# Fitting a nanobody to the strands of an RNA-binding domain

An exposed β-sheet poses an awkward chemical problem. Greasy side chains lie beside charged and polar ones, so a binder must cover the former without stripping the latter of water and leaving them unpartnered. The site here, on the double-stranded RNA-binding (DRBM) domain of Ribonuclease 3 from Latilactobacillus sakei subsp. sakei, mixes leucines and valines with acids and glutamines.

The target sequence: DYKTNLQEFLQQDGEIEIDYQLLAEVGPSHDRQFEVDVLVGDRVLGSGVGRNKKAAEQAAAKKALEQLKA

The starting nanobody: QWQLVESGGGLVQAGGSLRLSCTASGRTSGASSGGWYRQTAGNEREWVAFIFLLGTINYADSVKGRFTISRDNAKNTVYLQMNSLKPEDTAVYYCARVRRGGPGREPPMYWGQGTPVTVSS

This is the structural model for those sequences.
Amino acid sequence: DYKTNLQEFLQQDGEIEIDYQLLAEVGPSHDRQFEVDVLVGDRVLGSGVGRNKKAAEQAAAKKALEQLKA
Amino acid sequence: QWQLVESGGGLVQAGGSLRLSCTASGRTSGASSGGWYRQTAGNEREWVAFIFLLGTINYADSVKGRFTISRDNAKNTVYLQMNSLKPEDTAVYYCARVRRGGPGREPPMYWGQGTPVTVSS
């Protein structure tokens, strides 16, 4: 679970507030797509797209982990 | 402040073409998602075409195959090429762009002033 892994990674040294912000929701009614950013404060850590909000959040967390571990 | 400048609308006969552009003024730090919506009098604004940060593109069924959205990140510009226009495409077209990195829970979408398009039969 990428959201959980990101939380554990970021909160190693203390509590950090992690936010997921819906950027856009588009597409026909049978094929909606959601784009989400994951942030700490004003800093965007990653973004992702999915067929529902939860899937987009997982994709954003995955991207953020990839960028933080680079 | 971050503003959107739209251009390219006007009057065209059915079967014709128009190209809309939407340029974000001010500094940006890379690609942004955005697209086009349209509205007729007395109706809600409806989605037309949208391009996500990573380049995934979505079209409304009514325009698929006739309209093409594209993006030039170096110019902070999103384009909508409208071919094979029909009288039903007559509307005010609004550019929408996503501003990233803002705090809070407000939707981050920003809108242009609207560009009238009239397709005569």
């Amino acid at each position: 679970d990428y959201k959980t892994n990101l939380q554990e990674f970021l909160q190693q040294d203390g509590e950090i507030e992690i936010d997921y912000q819906l950027l856009a929701e588009v597409g026909p009614s049978h094929d909606r797509q959601f784009e989400v950013d994951v942030l700490v404060g004003d800093r965007v850590l990653g973004s992702g797209v999915g067929r529902n909000k939860k899937a987009a959040e997982q994709a954003a967390a995955k991207k953020a982990l990839e960028q933080l571990k680079a | 402040q971050w503003q959107l400048v739209e251009s390219g609308g006007g009057l065209v006969q059915a079967g014709g073409s128009l190209r809309l552009s939407c340029t974000a003024s001010g500094r940006t730090s890379g690609a942004s998602s955005g697209g086009w919506y349209r509205q007729t009098a007395g109706n809600e604004r409806e989605w037309v075409a949208f391009i996500f940060l990573l380049g995934t593109i979505n079209y409304a069924d009514s325009v698929k195959g006739r309209f093409t959205i594209s993006r030039d990140n170096a110019k902070n510009t999103v384009y909508l090429q409208m071919n094979s226009l029909k009288p039903e495409d007559t509307a005010v077209y609004y550019c929408a762009r996503v501003r990233r990195g803002g705090p809070g829970r407000e939707p981050p979408m920003y809108w242009g002033q609207g560009t009238p398009v009239t397709v005569s039969s």

All structures and binding effects here come from computation, not experiment. Residues are numbered sequentially along each chain, not by an antibody scheme. Each candidate is built on the best design so far, called the reference, and judged against it. The starting nanobody is the first reference.

## The CDR3 loop and its neighbours

Q: What happens when R100G removes an arginine side chain from the binder's CDR3?

A: The result is a predicted loss. R100 forms a salt bridge with target D37 and rests against target V44. Glycine offers neither the charge nor the hydrocarbon stem, and the candidate has no reliable placement on the target.

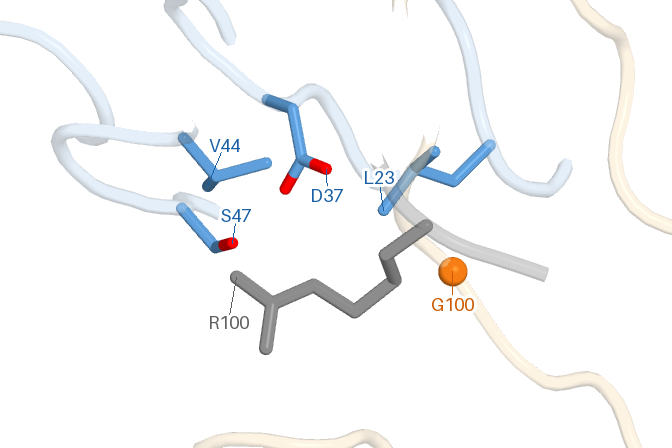
R100G near target L23, D37, V44 and S47, with the old side chain gray, the new one orange and target residues blue. Throughout, dashed lines are the polar contacts of just the one model drawn; a bond that most other predictions lack is treated as absent in the text.

Q: How does V98W, a much larger side chain in CDR3, fare?

A: It is less likely to bind, by the model. V98 sits against target L23, whereas with tryptophan the binding arrangement is uncertain. The double ring may be too bulky for this spot.

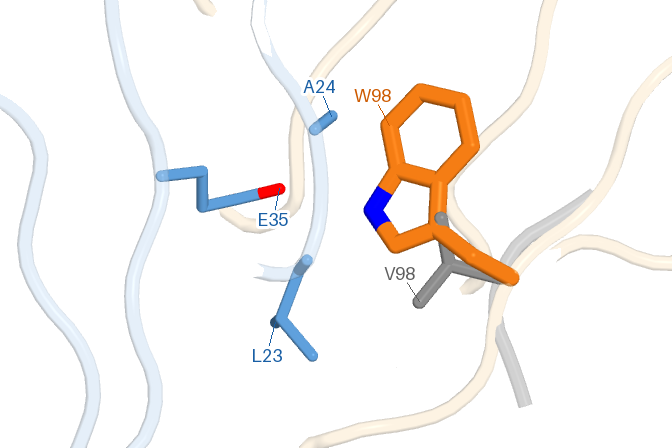
V98W, overlaid on the reference pose, with target L23, A24 and E35.

Q: Farther along CDR3, what does P107S do?

A: It brings a predicted loss. P107 has no lasting contact with the target, and the serine candidate cannot be placed with confidence, so contacts do not explain the result. Proline restricts the backbone and may help shape the loop.

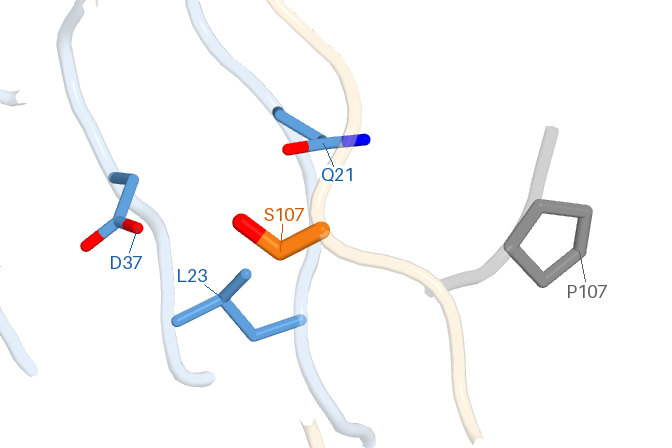
P107S, overlaid on the reference pose, with target Q21, L23 and D37.

Q: What about changing CDR2 and CDR3 together, with F50P+G101L?

A: The pair makes binding less likely, by the model. F50 covers target A24 and V26, while G101 has no regular partner, and the candidate finds no convincing fit. Proline removes both an aromatic ring and a backbone hydrogen-bond donor, but neither replacement can be blamed alone.

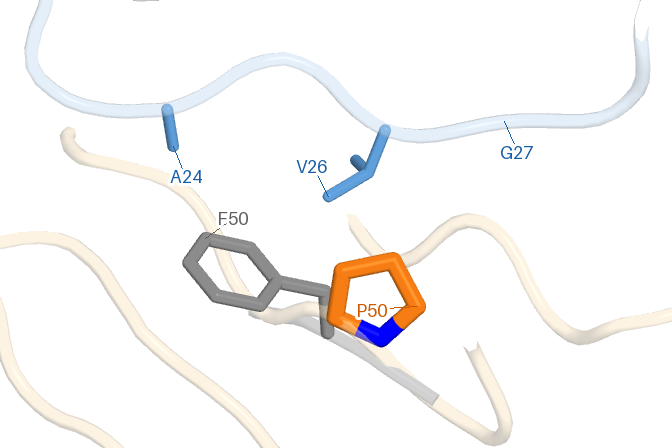
F50P, overlaid on the reference pose, with target A24, V26 and G27.

Q: Does G101F, made alone in CDR3, help or hurt?

A: The model predicts a loss. Glycine has no steady contact to give up, yet phenylalanine leaves the complex poorly defined. The contacts offer no reason.

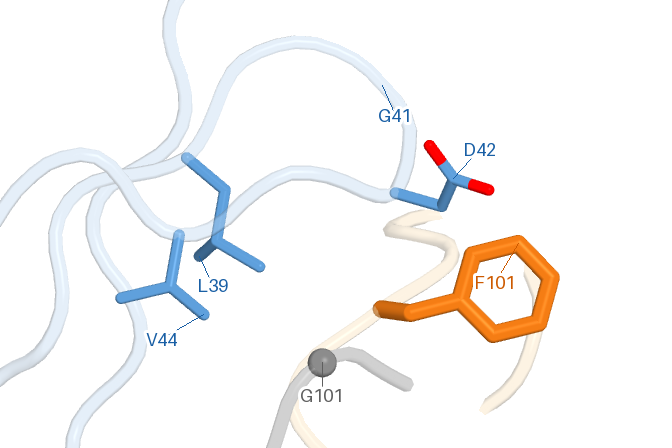
G101F with target L39, G41, D42 and V44.

Q: And G101Y, which puts a hydroxyl-bearing ring there?

A: This too is a predicted loss. Unlike glycine, tyrosine can hydrogen-bond through its side chain, but no dependable arrangement emerges to show it finding a partner.

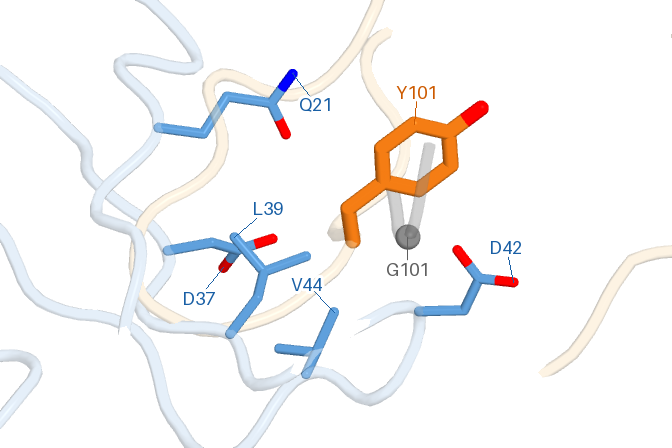
G101Y, overlaid on the reference pose, with target Q21, D37, L39, D42 and V44.

Q: What follows from V98L, which adds a single carbon in CDR3?

A: Binding becomes less likely, by the model. Valine's contact with target L23 gives way to an uncertain fit. Leucine is also hydrophobic, so size or branching probably matters here.

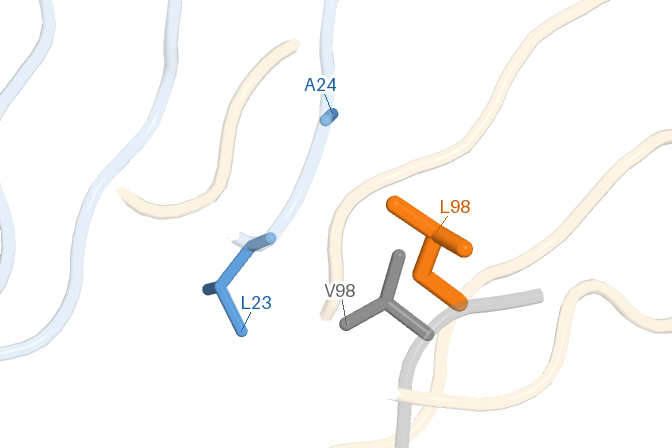
V98L with target L23 and A24.

## Across CDR2 and CDR3

Q: How does the design respond to L53E, an acid in CDR2?

A: It is probably a predicted loss, though with some doubt. The backbone of L53 hydrogen-bonds to target E35, and the glutamate candidate has no clear docking position. Repulsion between the two acids is a plausible cause.

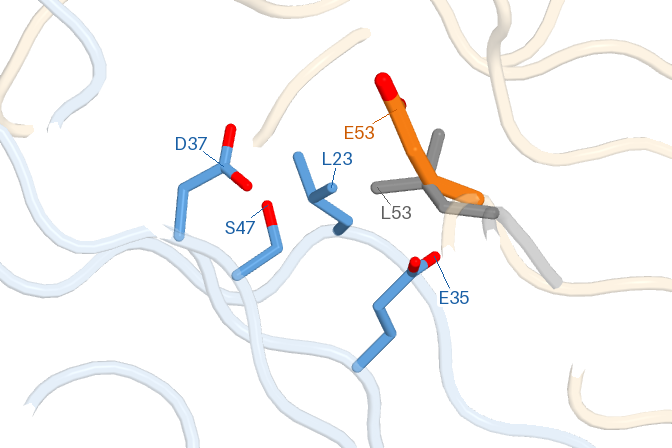
L53E with target L23, E35, D37 and S47.

Q: What does a positive charge in CDR3, G101K, do?

A: The candidate is less likely to bind, by the model. Lysine replaces a glycine with no persistent contact and yields no trustworthy complex. Having acids on the target is apparently not enough to make any added positive charge useful.

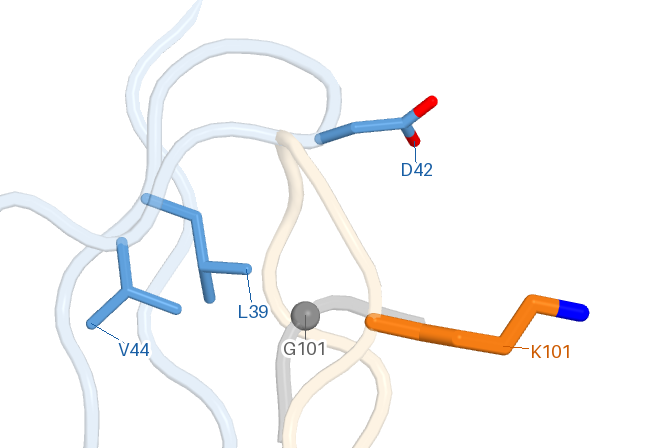
G101K, overlaid on the reference pose, with target L39, D42 and V44.

Q: How does V98M, a flexible hydrophobic replacement in CDR3, compare?

A: A predicted loss follows. The fit becomes uncertain, with nothing assured in place of valine's contact with target L23. Tryptophan, leucine and methionine are all larger than valine, which suggests a need for something compact.

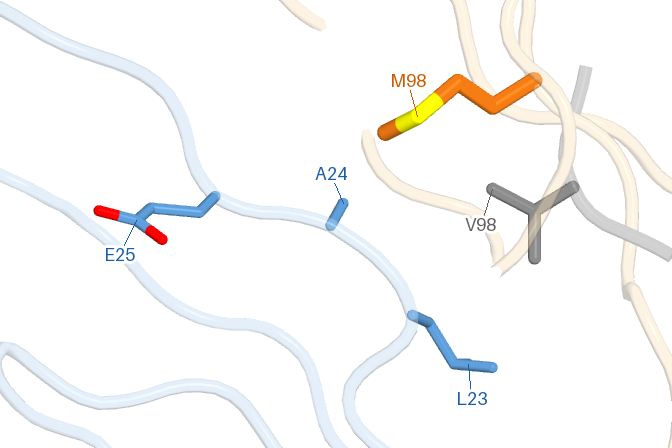
V98M with target L23, A24 and E25.

Q: What if methionine goes into CDR2 instead, as F50M?

A: By the model, binding is less likely. The F50 ring lies over target A24 and V26, and without it the nanobody's position is unresolved. A flat, rigid surface may cover these small side chains better than a flexible chain does.

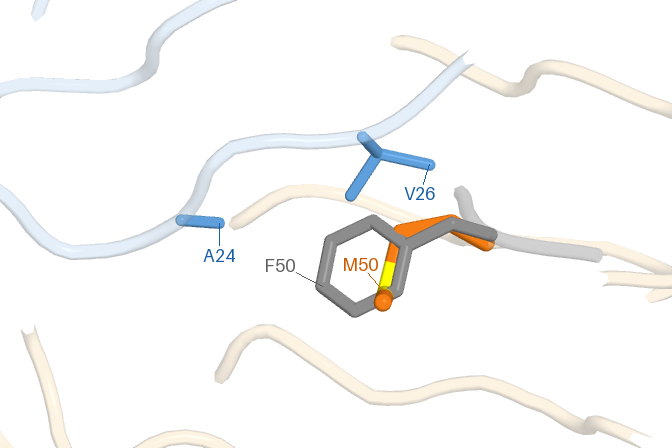
F50M with target A24 and V26.

Q: F52H exchanges one CDR2 ring for another. What is the effect?

A: It is a predicted loss. F52 spans target A24, V26, Q33, E35 and V49, while the histidine candidate settles into no clear orientation. A smaller, more polar ring probably suits the hydrocarbon parts of this patch less well.

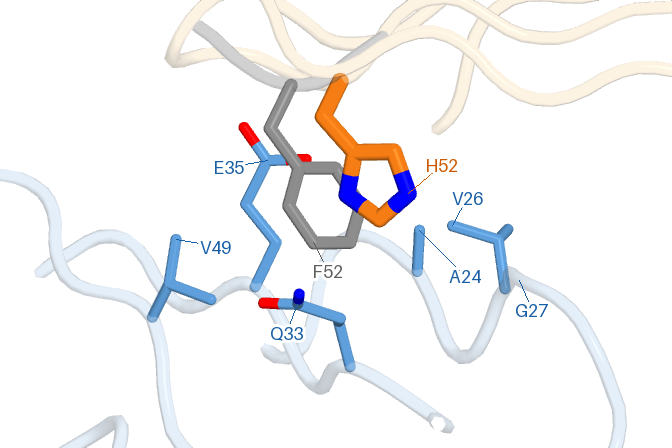
F52H with target A24, V26, G27, Q33, E35 and V49.

Q: What comes of L53I+G101R, with one replacement in each loop?

A: The pair is a predicted gain and becomes the reference. I53 keeps the backbone hydrogen bond to target E35 and adds contact with target L23. R101 only grazes target Q21 and L39, where glycine has no steady contact, and binder P103 now meets target G41. Since the replacements arrive together, this comparison cannot divide the credit.

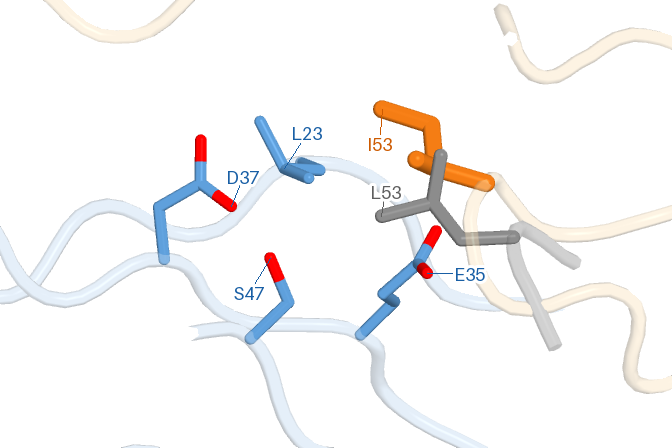
L53I with target L23, E35, D37 and S47.

Q: Next door in CDR2, how does L54D fare?

A: It is more likely to bind, by the model, and is carried forward. In the reference, L54 touches target S47 and G48 and makes a backbone hydrogen bond to target E35. D54 lies against target V49 instead.

The surroundings adjust too. Binder S33 regains a hydrogen bond to target E35, and binder W47 regains contact with target P28. Binder I53 trades target L23 for S47, and binder F52 loses target A24 and F34. Aspartate forms no salt bridge, so the benefit may come from this resettling.

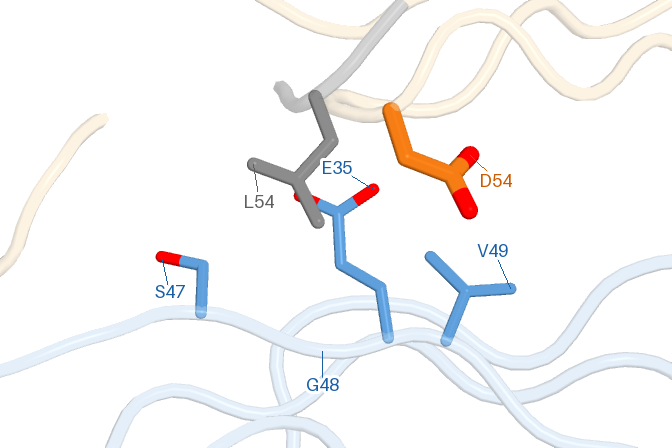
L54D with target E35, S47, G48 and V49.

Q: What happens when R99N removes a charge from CDR3?

A: The model predicts a gain, and N99 joins the reference. Arginine and asparagine both merely brush target L23, so the contacts leave this result unexplained.

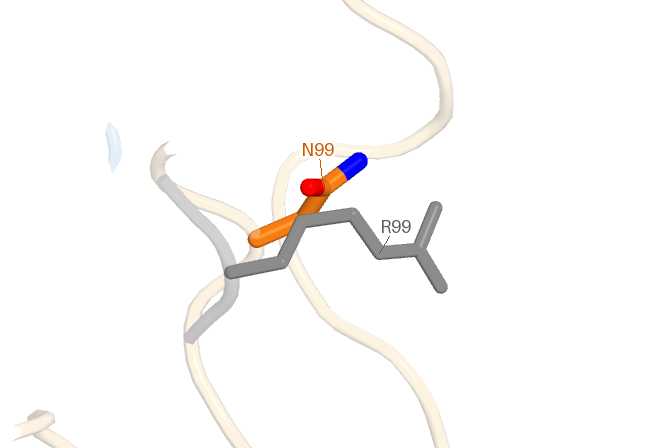
R99N, with no target residue close enough to be drawn.

Q: What does G102Y, a ring in the middle of CDR3, do?

A: It gives a predicted gain and is kept. G102 has no consistent partner, whereas Y102 lies against target Q21, D37, L39, D42 and V44 and hydrogen-bonds to D37. Tyrosine plausibly suits this mixed patch by offering a ring to the hydrocarbon and a polar group to the acid.

Elsewhere, binder P103 meets target D42 and binder R105 meets target L23. Binder P108 and M109 lose their respective contacts with target L23 and A24.

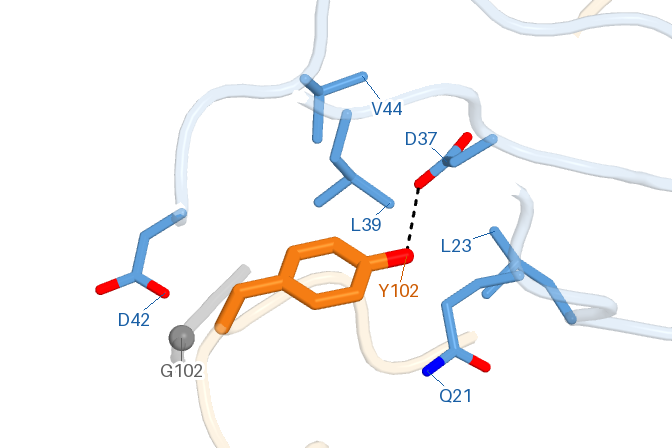
G102Y with target Q21, L23, D37, L39, D42 and V44.

## The CDR2 face

Q: What happens if I53L restores the original leucine in CDR2?

A: The candidate is far less likely to bind, by the model, so I53 stays. Leucine keeps both the backbone hydrogen bond and the packing contact with target E35, but loses target S47, and the nanobody shifts.

Binder D54 leaves target V49, binder R100 loses a salt bridge to target E35, and binder Y102 leaves target Q21. In exchange, binder G104 makes a backbone hydrogen bond to target Q21, and binder P107 touches target L23. Leucine and isoleucine are isomers, so shape is the likely cause: branching next to the backbone may help seat this version of the interface.

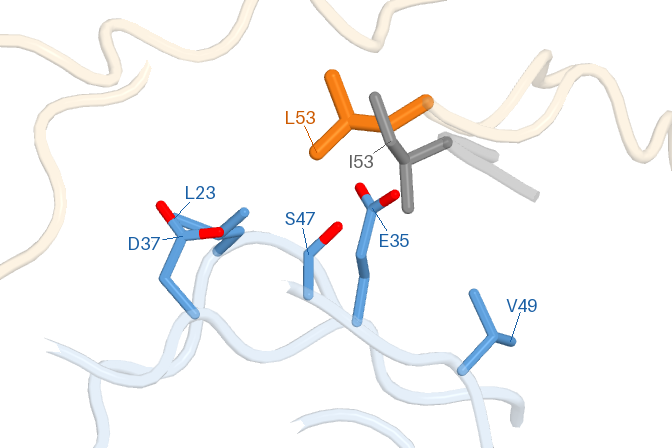
I53L with target L23, E35, D37, S47 and V49.

Q: How does F50R, a positive charge in CDR2, compare with the reference?

A: It is a large predicted loss, and F50 is retained. The ring's contact with target A24 and V26 gives way to a complex with no reliable geometry. Those side chains cannot pair with a charge and, as the methionine candidate also suggests, seem better served by an aromatic face.

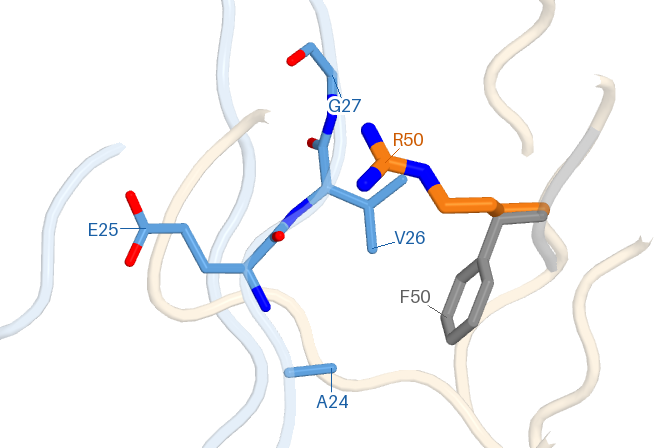
F50R, overlaid on the reference pose, with target A24, E25, V26 and G27.

## The whole interface

The best design carries L53I+L54D+R99N+G101R+G102Y. By the model, it is far more likely to bind than the starting nanobody, and its interface is predicted with confidence.

Its sequence: QWQLVESGGGLVQAGGSLRLSCTASGRTSGASSGGWYRQTAGNEREWVAFIFIDGTINYADSVKGRFTISRDNAKNTVYLQMNSLKPEDTAVYYCARVNRRYPGREPPMYWGQGTPVTVSS

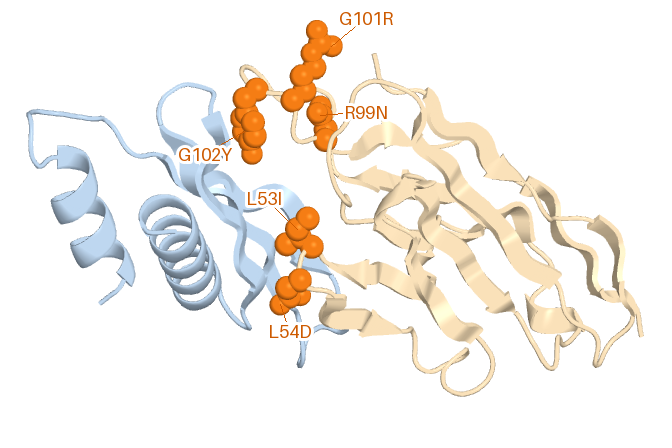
The final complex, with the target pale blue, the binder pale orange and side chains that differ from the start as orange spheres.

The predictions favor aromatic cover around target V26. Binder F50 covers target A24 and V26, and binder F52 reaches target V26, Q33, E35 and V49. Beside them, framework W47 lies along target V26, G27 and P28. Binder S33 hydrogen-bonds to target E35, and binder N58 to target Q33 and the V26 backbone, although no candidate tests binder positions 33, 47 or 58.

Around the target's acids, the predictions favor side chains that combine hydrocarbon surface with a polar partner. Binder R100 forms salt bridges with target E35 and D37 while touching L23, and binder Y102 hydrogen-bonds to target D37 while covering L39 and V44. Shape appears to matter at two β-branched binder residues, V98 against target L23 and I53 against target E35 and S47. Binder D54 and N99 are favored for less clear reasons, and R101 is supported only in combination with I53.

In the binder, the predictions argue against enlarging V98, removing the side chain of R100, replacing either interface phenylalanine or exchanging P107 for serine. They also disfavor phenylalanine, tyrosine or lysine at position 101, and leucine or, probably, glutamate at position 53. Placement counts as much as chemistry: tyrosine is a predicted loss at 101 in the starting nanobody, yet a predicted gain at 102 in a later reference.